Engineer: The target is a phage head-tail connector protein from Campylobacter ureolyticus, possibly just one domain of it.

Target sequence: MKLTKTPLKNDKLISVDEFKLWARIDNDEEDELLDELLESAINFFELKTNRVLKRAKFKAVLENEKVFFGECDEIKILSGDIEIKTEYGATCFSRSGEVSFVCGYEKVPLMIKLWIKNFALNLYENRVNDYKNDTVISYFRIKEF

Starting binder, a 70-residue minibinder: DDDEEDERRILEALAKDDDEGLAEILESPEGREVAAEIIFIMLDSNLEHAREDGRQLLAAYIEAVKKEKQ

Folding the sequences together gives this model.
Amino acid sequence: MKLTKTPLKNDKLISVDEFKLWARIDNDEEDELLDELLESAINFFELKTNRVLKRAKFKAVLENEKVFFGECDEIKILSGDIEIKTEYGATCFSRSGEVSFVCGYEKVPLMIKLWIKNFALNLYENRVNDYKNDTVISYFRIKEF
Amino acid sequence: DDDEEDERRILEALAKDDDEGLAEILESPEGREVAAEIIFIMLDSNLEHAREDGRQLLAAYIEAVKKEKQ
């Protein structure tokens, strides 16, 4: 699959100041590090759940394959015989062709933002994060069908 | 964005050991719903001080529920 992503929002999901409140950090000396930790936590969550958090416009080129996203809107088949199925809050694109769509949360659920801040705080304090039995990851993970 | 404002108020009250502030926020079902999410995340943390904060907030949550039923 070839995938092109164009973000629809420029705002950060979680500001450094918002994270500092969670972590009880009372200075500005490490802001660049804190932002990097937040970005790492976001990337990890997206990787493990296969979810897009910030709304973006996508263009996908499929070659006889099956791919899964969260809930999508503004779906346009641009070429080919793309098949679209929706179940369990997920969207499946299959077969071959080119499709454009929008995916990602209009408002990211509070539980996801809290998880991200907690994960980033564990990284900040040099703790090992064990995601194997993580309830939030499991709950939000896209279910393939 | 009321959920984010409620979260901020809860976290500020926890940081200051402001039991009265927590009780005020937790009087409403909306505040308790936000608190429940924070409690879940805090108690699941690998960090002992986060779990301690989670237990403190949980105690305040339980007290608020008891008051509402009386």

What is the site like?

Analyst: It is mostly helical, with the target's L21, W22, L110, M111, L114 and L121 forming a nonpolar surface among charged residues such as R24, D26, K107 and K117. Every structure and outcome here is an in silico prediction, not a measurement.

Engineer: Mutations always name binder residues, and their partners are the target's. We begin with F40M and D53Q. F40, on helix 3, rests against M111 and T135; D53, on helix 4, forms a salt bridge with R24.

Analyst: Predicted binding is weaker than for the start, which remains the incumbent. M40 keeps M111 but loses T135, while Q53 hydrogen-bonds to R24. Methionine may cover this patch less well than a ring.

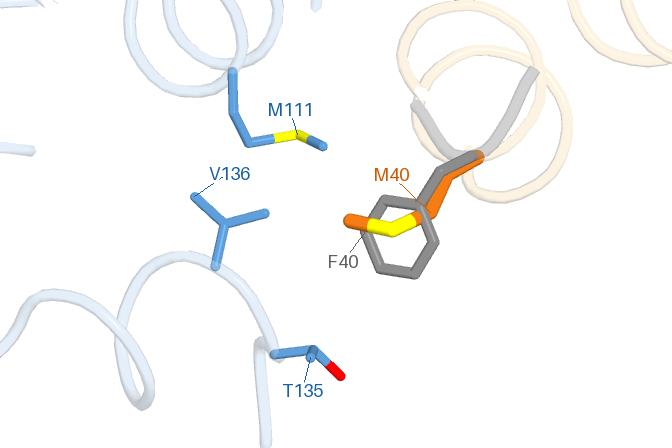
F40M near target M111 and T135, with the old side chain gray, the new one orange and target residues blue. Dashes in these pictures mark polar contacts in a single prediction; the text follows the consensus of the predictions, so the two can differ.

Engineer: Next come F40T, I41F, D44N and H49Y. Beside F40, I41 nestles among target W22, M111, L114, W115 and N118. D44 lies near the like-charged D134, and H49 hydrogen-bonds to E125.

Analyst: This underperforms badly in silico. T40 and N44 have no steady partner, F41 loses M111, and Y49 turns toward A23 and R24. Thinner packing around M111 is a plausible cause.

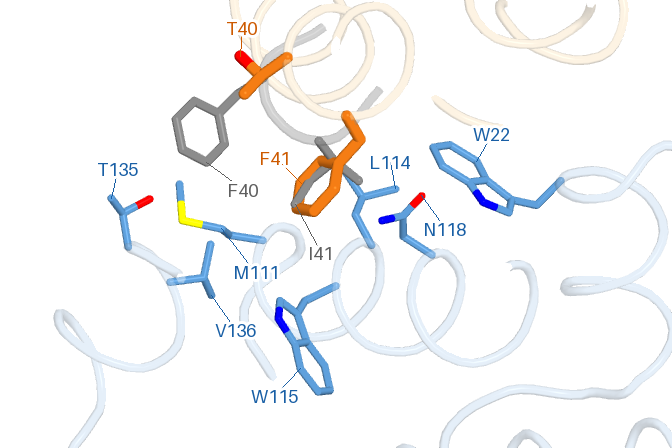
I41F and F40T near target W22, M111 and T135.

Engineer: What about D3E, A15E, N46P and L47F? On helix 1, D3 grazes target K107 and L110, and A15 grazes R24. In the loop, N46 hydrogen-bonds to V128's backbone, and L47 touches L121, N122, E125 and R127.

Analyst: Predicted binding is far weaker, and the binder cannot be placed reliably. Proline may constrain the loop, or phenylalanine crowd it.

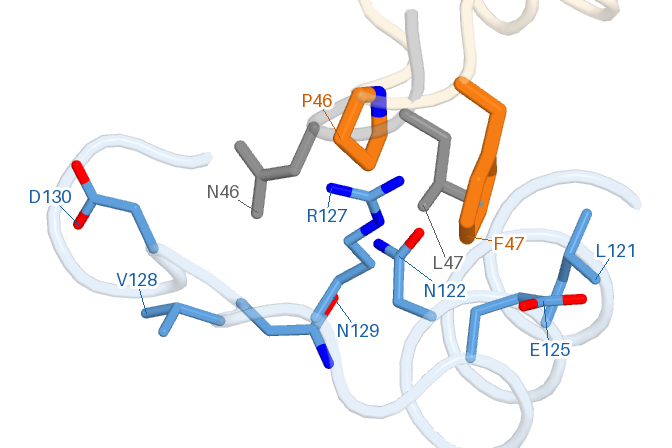
L47F and N46P near target L121, N122 and V128.

Engineer: Take A15T, I38T, S45G and L47T. Besides positions 15 and 47, this changes I38, lying against target W22 and L114, and S45, hydrogen-bonded to N118.

Analyst: The variant falls far behind in silico, with no dependable pose. Threonine may be too polar for I38's greasy surroundings, though no mutation is isolated.

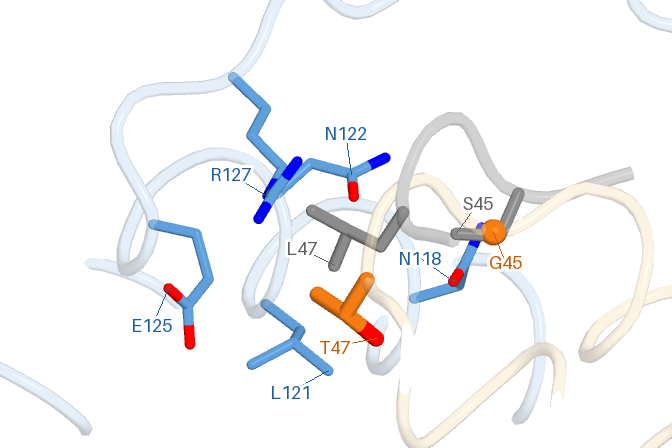
L47T and S45G near target N118 and L121.

Engineer: Now R8E, A15I, E37K and L47A, revisiting 15 and 47. R8 leans on target L21; E37 touches L110 and M111 and hydrogen-bonds to M111's backbone.

Analyst: It underperforms in silico. I15 gains packing against R24, but K37 loses the backbone bond and L110, and A47 retains only L121. Those losses probably outweigh the gain.

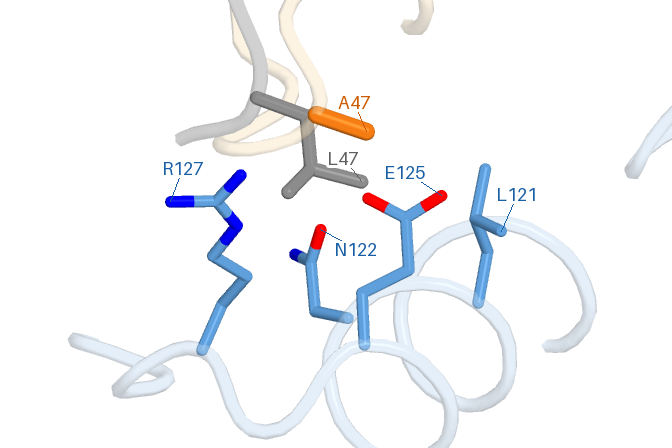
L47A near target L121, N122, E125 and R127.

Engineer: How do E4A, E7M, D44E and S45K fare? E4 pairs with target K113. E7 pairs with K117 and touches L114, near the like-charged E18. D44 neighbors D134, and S45 bonds to N118.

Analyst: Binding is predicted to be much weaker, and no clear pose emerges. Removing the acids that face those lysines could be responsible.

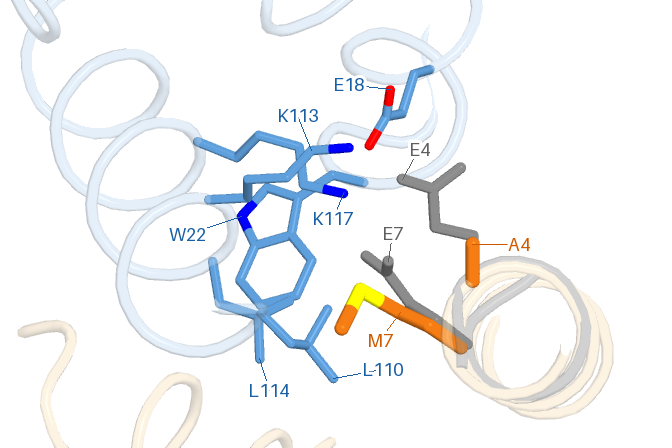
E7M and E4A overlaid on the incumbent's pose, near target K113 and K117.

Engineer: Consider D3Y, E4L, R8L and L11D. The first three meet target K107, K113 and L21 respectively, and L11 sits against L21 and W22.

Analyst: This underperforms heavily in silico, leaving the placement uncertain. Burying aspartate against leucine and tryptophan would likely be costly.

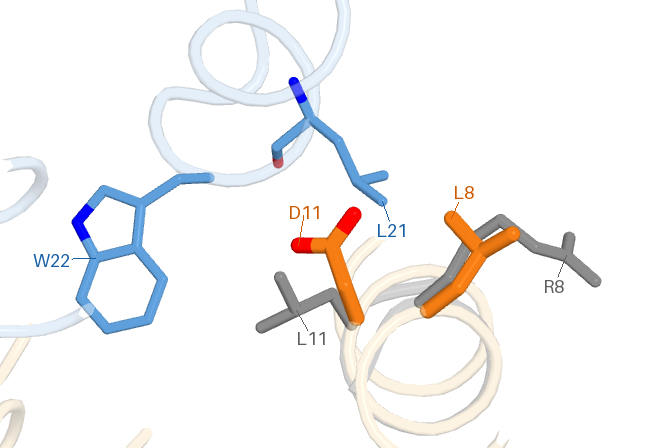
L11D and R8L overlaid on the incumbent's pose, near target L21 and W22.

Engineer: Then E4D, E7L, R8F and L11V, along the helix 1 face that meets target K113, K117, L21 and W22?

Analyst: Predicted binding is far weaker, without a trustworthy pose. Leucine cannot pair with K117, and valine may fall short of W22.

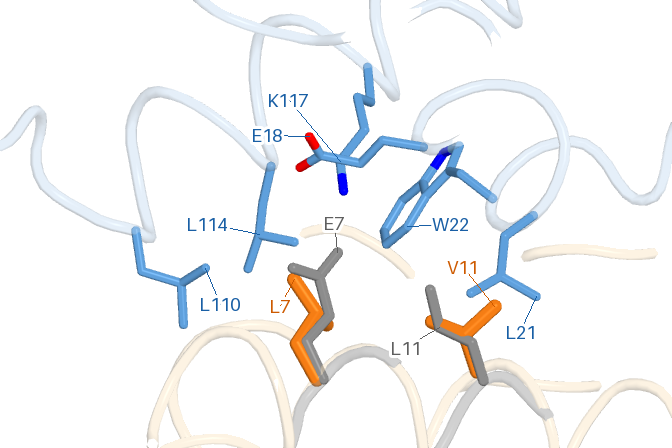
E7L and L11V overlaid on the incumbent's pose, near target W22 and K117.

Engineer: The next step combines E4Q, D44N, N46E and L47M. The old residues face target K113, D134, V128 and the L121 patch, respectively.

Analyst: It ties roughly with the incumbent in silico, so the start stays. Q4 loses its salt bridge, while binder D3 gains one with K107. E46 bonds to D130's backbone, and M47 keeps L121 and N122. The changes may offset each other.

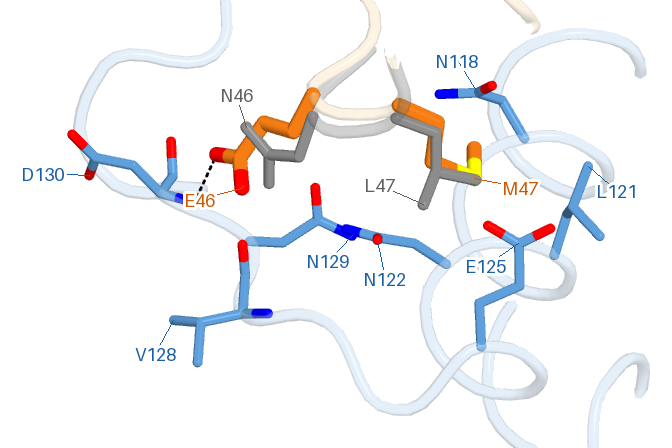
L47M and N46E near target L121, N122 and D130.

Engineer: And D3S, E4D, E12D and I41T? D3 and E4 face the target's lysines, E12 touches L21, and I41 fills the pocket by W22 and W115.

Analyst: Much weaker binding is predicted, with no convincing pose. Putting a smaller, polar residue in that pocket is one likely cause.

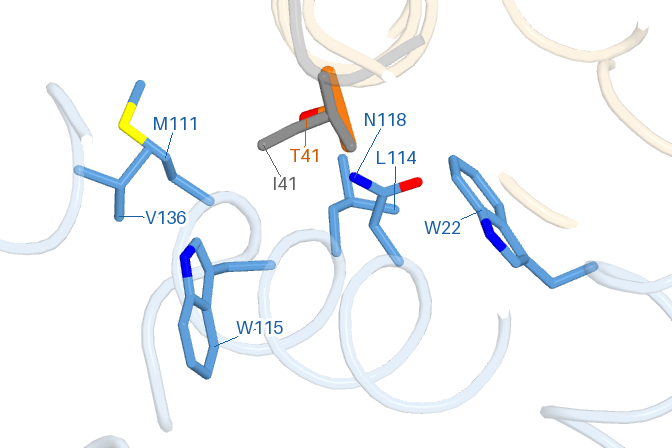
I41T near target W22, M111, L114 and W115.

Engineer: Now L47V with D53Q. L47 spans target L121, N122, E125 and R127, and D53 pairs with R24.

Analyst: The pair outperforms the start in silico and becomes the incumbent. V47 touches L121 and E125, Q53 hydrogen-bonds to R24 and lies against it, and binder D3 pairs with K107. A compact side chain may seat the loop better. Since D53Q helps form a better design here, F40M looks the likelier liability in the first step.

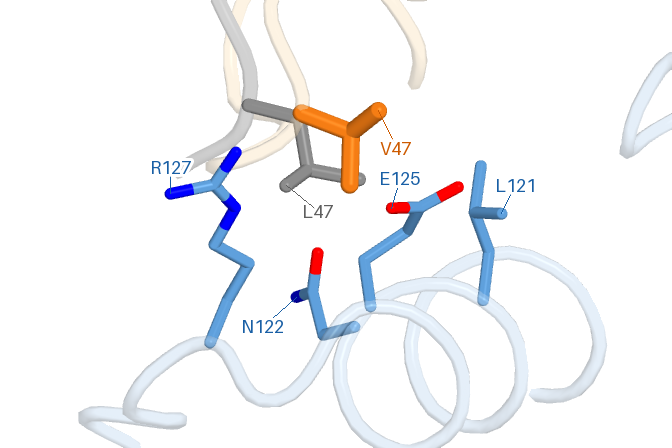
L47V near target L121 and E125.

Engineer: On that design, take D1N, E7K, R8V and V34T. D1 and R8 only brush target K107 and L21, E7 pairs with K117, and V34 touches L110.

Analyst: It underperforms by a wide margin in silico and finds no reliable pose. K7 would plausibly repel K117.

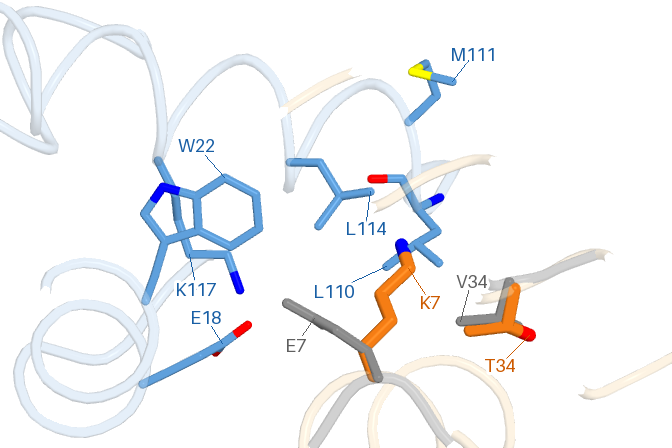
E7K and V34T overlaid on the incumbent's pose, near target K117 and L110.

Engineer: What of D3E and A15R? D3 now contacts target K107 and L110, while A15 skims R24.

Analyst: Predicted binding is essentially unchanged, and neither is kept. E3 preserves both contacts and R15 merely brushes R24 and D26, so little seems gained. Binder Q53 loses its bond to R24.

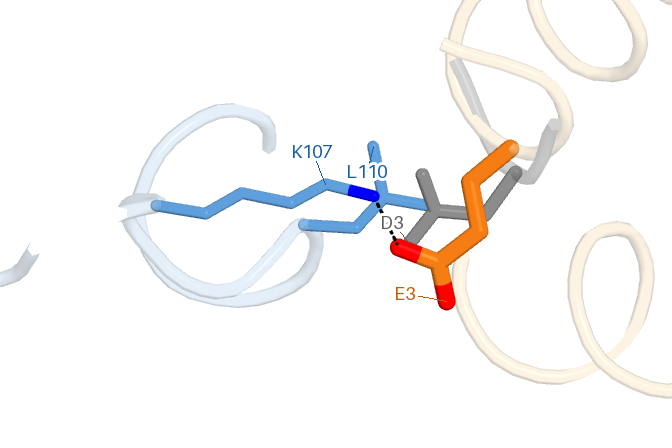
D3E near target K107 and L110.

Engineer: Next are A15K, E37Q, D44Q and I62L. A15 skims target R24, E37 holds M111, and D44 and I62 have no steady partners.

Analyst: Predicted binding is stronger, and all four carry forward. K15 forms a salt bridge with target D26, a plausible source of the gain, though not isolated. Q37 keeps the packing and backbone bond at M111, while Q44 and L62 stay unengaged.

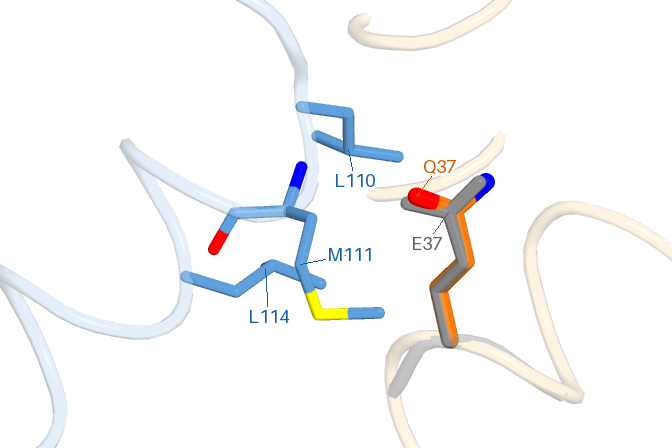
E37Q near target L110, M111 and L114.

Engineer: How about R8A, F40V, N46P and Q53A? R8 grazes target L21, F40 covers M111 and T135, N46 touches N122, R127 and V128, and Q53 bonds to R24.

Analyst: In silico, this underperforms sharply. V40 loses its partners, A53 hardly reaches R24, and P46 touches N122 and R127 without hydrogen bonds. The combined losses probably explain it.

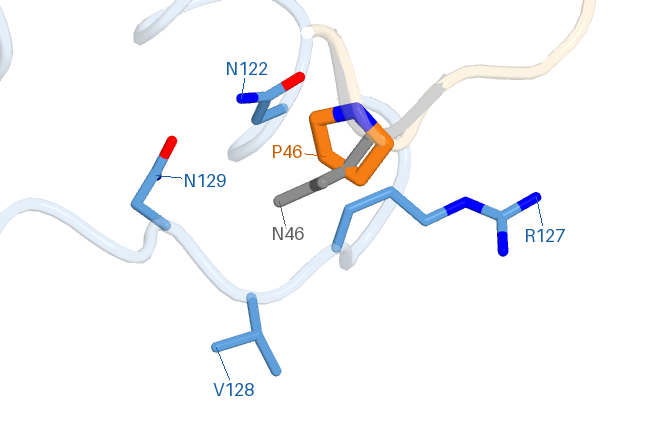
N46P near target N122, R127 and V128.

Engineer: Take E7D, L11E, L14E and H49Q. E7 pairs with target K117, L11 meets L21 and W22, L14's backbone bonds to R24, and H49 now only skirts A23, L121 and E125.

Analyst: Predicted binding is far weaker, and the pose is unresolved. A charge against W22 is a likely problem, and D7 may not reach K117.

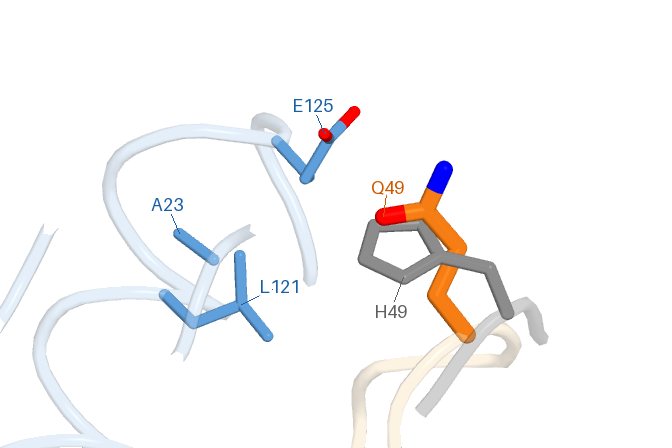
H49Q overlaid on the incumbent's pose, near target A23, L121 and E125.

Engineer: And just E7R with L11V, replacing the partners of target K117 and of L21 and W22?

Analyst: That underperforms severely in silico, again with no credible pose. Charge repulsion, lost packing or both could be at work.

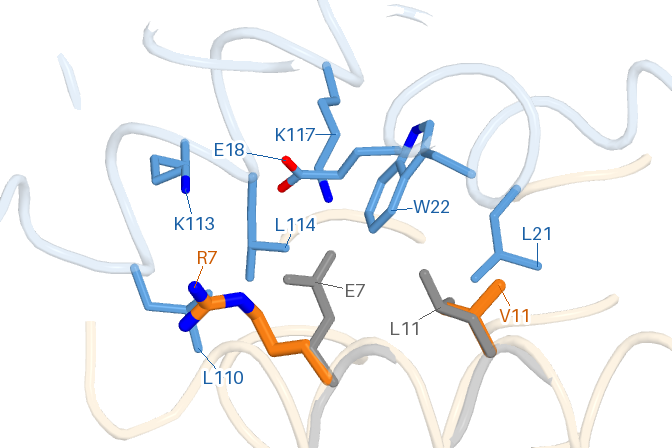
E7R and L11V overlaid on the incumbent's pose, near target K117, L21 and W22.

Engineer: Now K15R, N46G, H49F and Q53S. K15 pairs with target D26, N46 touches N122, R127 and V128, H49 skirts A23, L121 and E125, and Q53 bonds to R24.

Analyst: This outperforms the incumbent in silico and replaces it. F49 packs against A23 and R24. R15 keeps D26 and lies along R24 despite their like charges, S53 still bonds to R24, and G46 keeps a backbone bond to N122. Fuller packing around R24 may explain the gain.

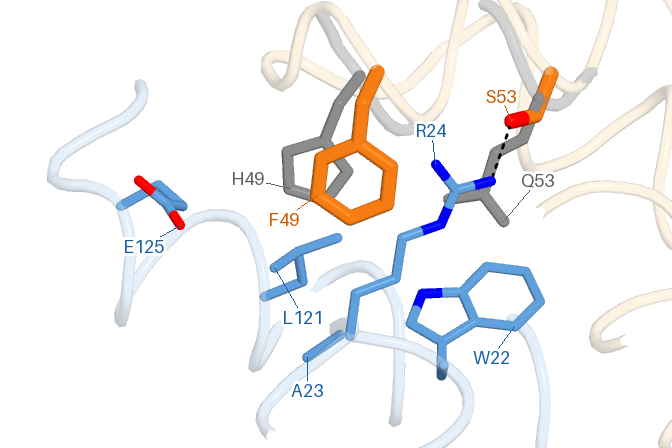
H49F and Q53S near target A23 and R24.

Engineer: Then E12Q, Q37L, F40L and A50R? E12 and A50 graze target L21 and L121, Q37 holds L110 and M111, and F40 covers M111 and T135.

Analyst: Predicted binding is much weaker. R50 reaches W22 and L121 but sits near the positive R24. L37 and binder I41 lose M111, and L40 scarcely reaches it, which probably costs the most.

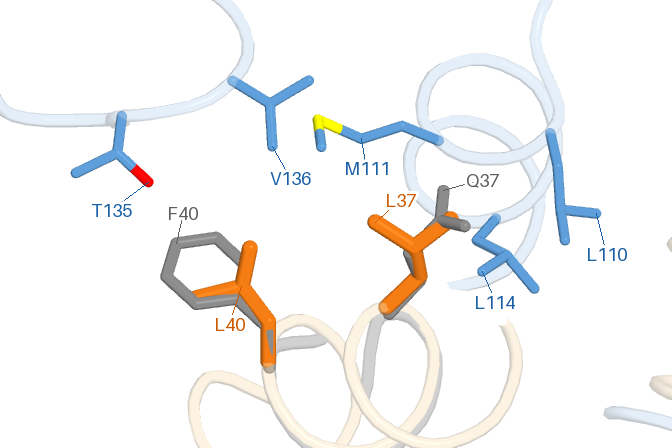
Q37L and F40L near target L110, M111 and T135.

Engineer: Which design is best overall?

Analyst: The one carrying A15R, E37Q, D44Q, N46G, L47V, H49F, D53S and I62L relative to the start. Its predicted binding is far stronger than the start's, and its interface is modelled with confidence.

Final sequence: DDDEEDERRILEALRKDDDEGLAEILESPEGREVAAQIIFIMLQSGVEFARESGRQLLAAYLEAVKKEKQ

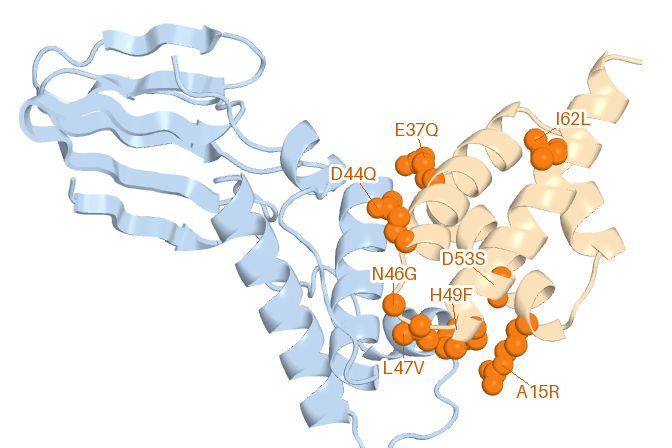
The final complex, with the target pale blue, the binder pale orange and side chains that differ from the start as orange spheres.

Engineer: What does this target want from a binder?

Analyst: The predictions favor a nonpolar core, with binder L11, I38, F40, I41 and M42 covering target L21, W22, M111 and L114. Around it, they favor acids on helix 1 facing target K107, K113 and K117, and a basic residue at binder position 15 reaching D26. Elsewhere on the binder, they favor glutamine or glutamate at 37 for M111's backbone, a compact nonpolar residue at 47, phenylalanine at 49, and a hydrogen-bond partner for target R24 at 53.

They disfavor charged or smaller residues in the core, positive charge opposite target K117, and proline at binder position 46. Every variant replacing binder E7, L11, F40 or I41 underperforms in silico, although always alongside other mutations, so each position's role remains an inference.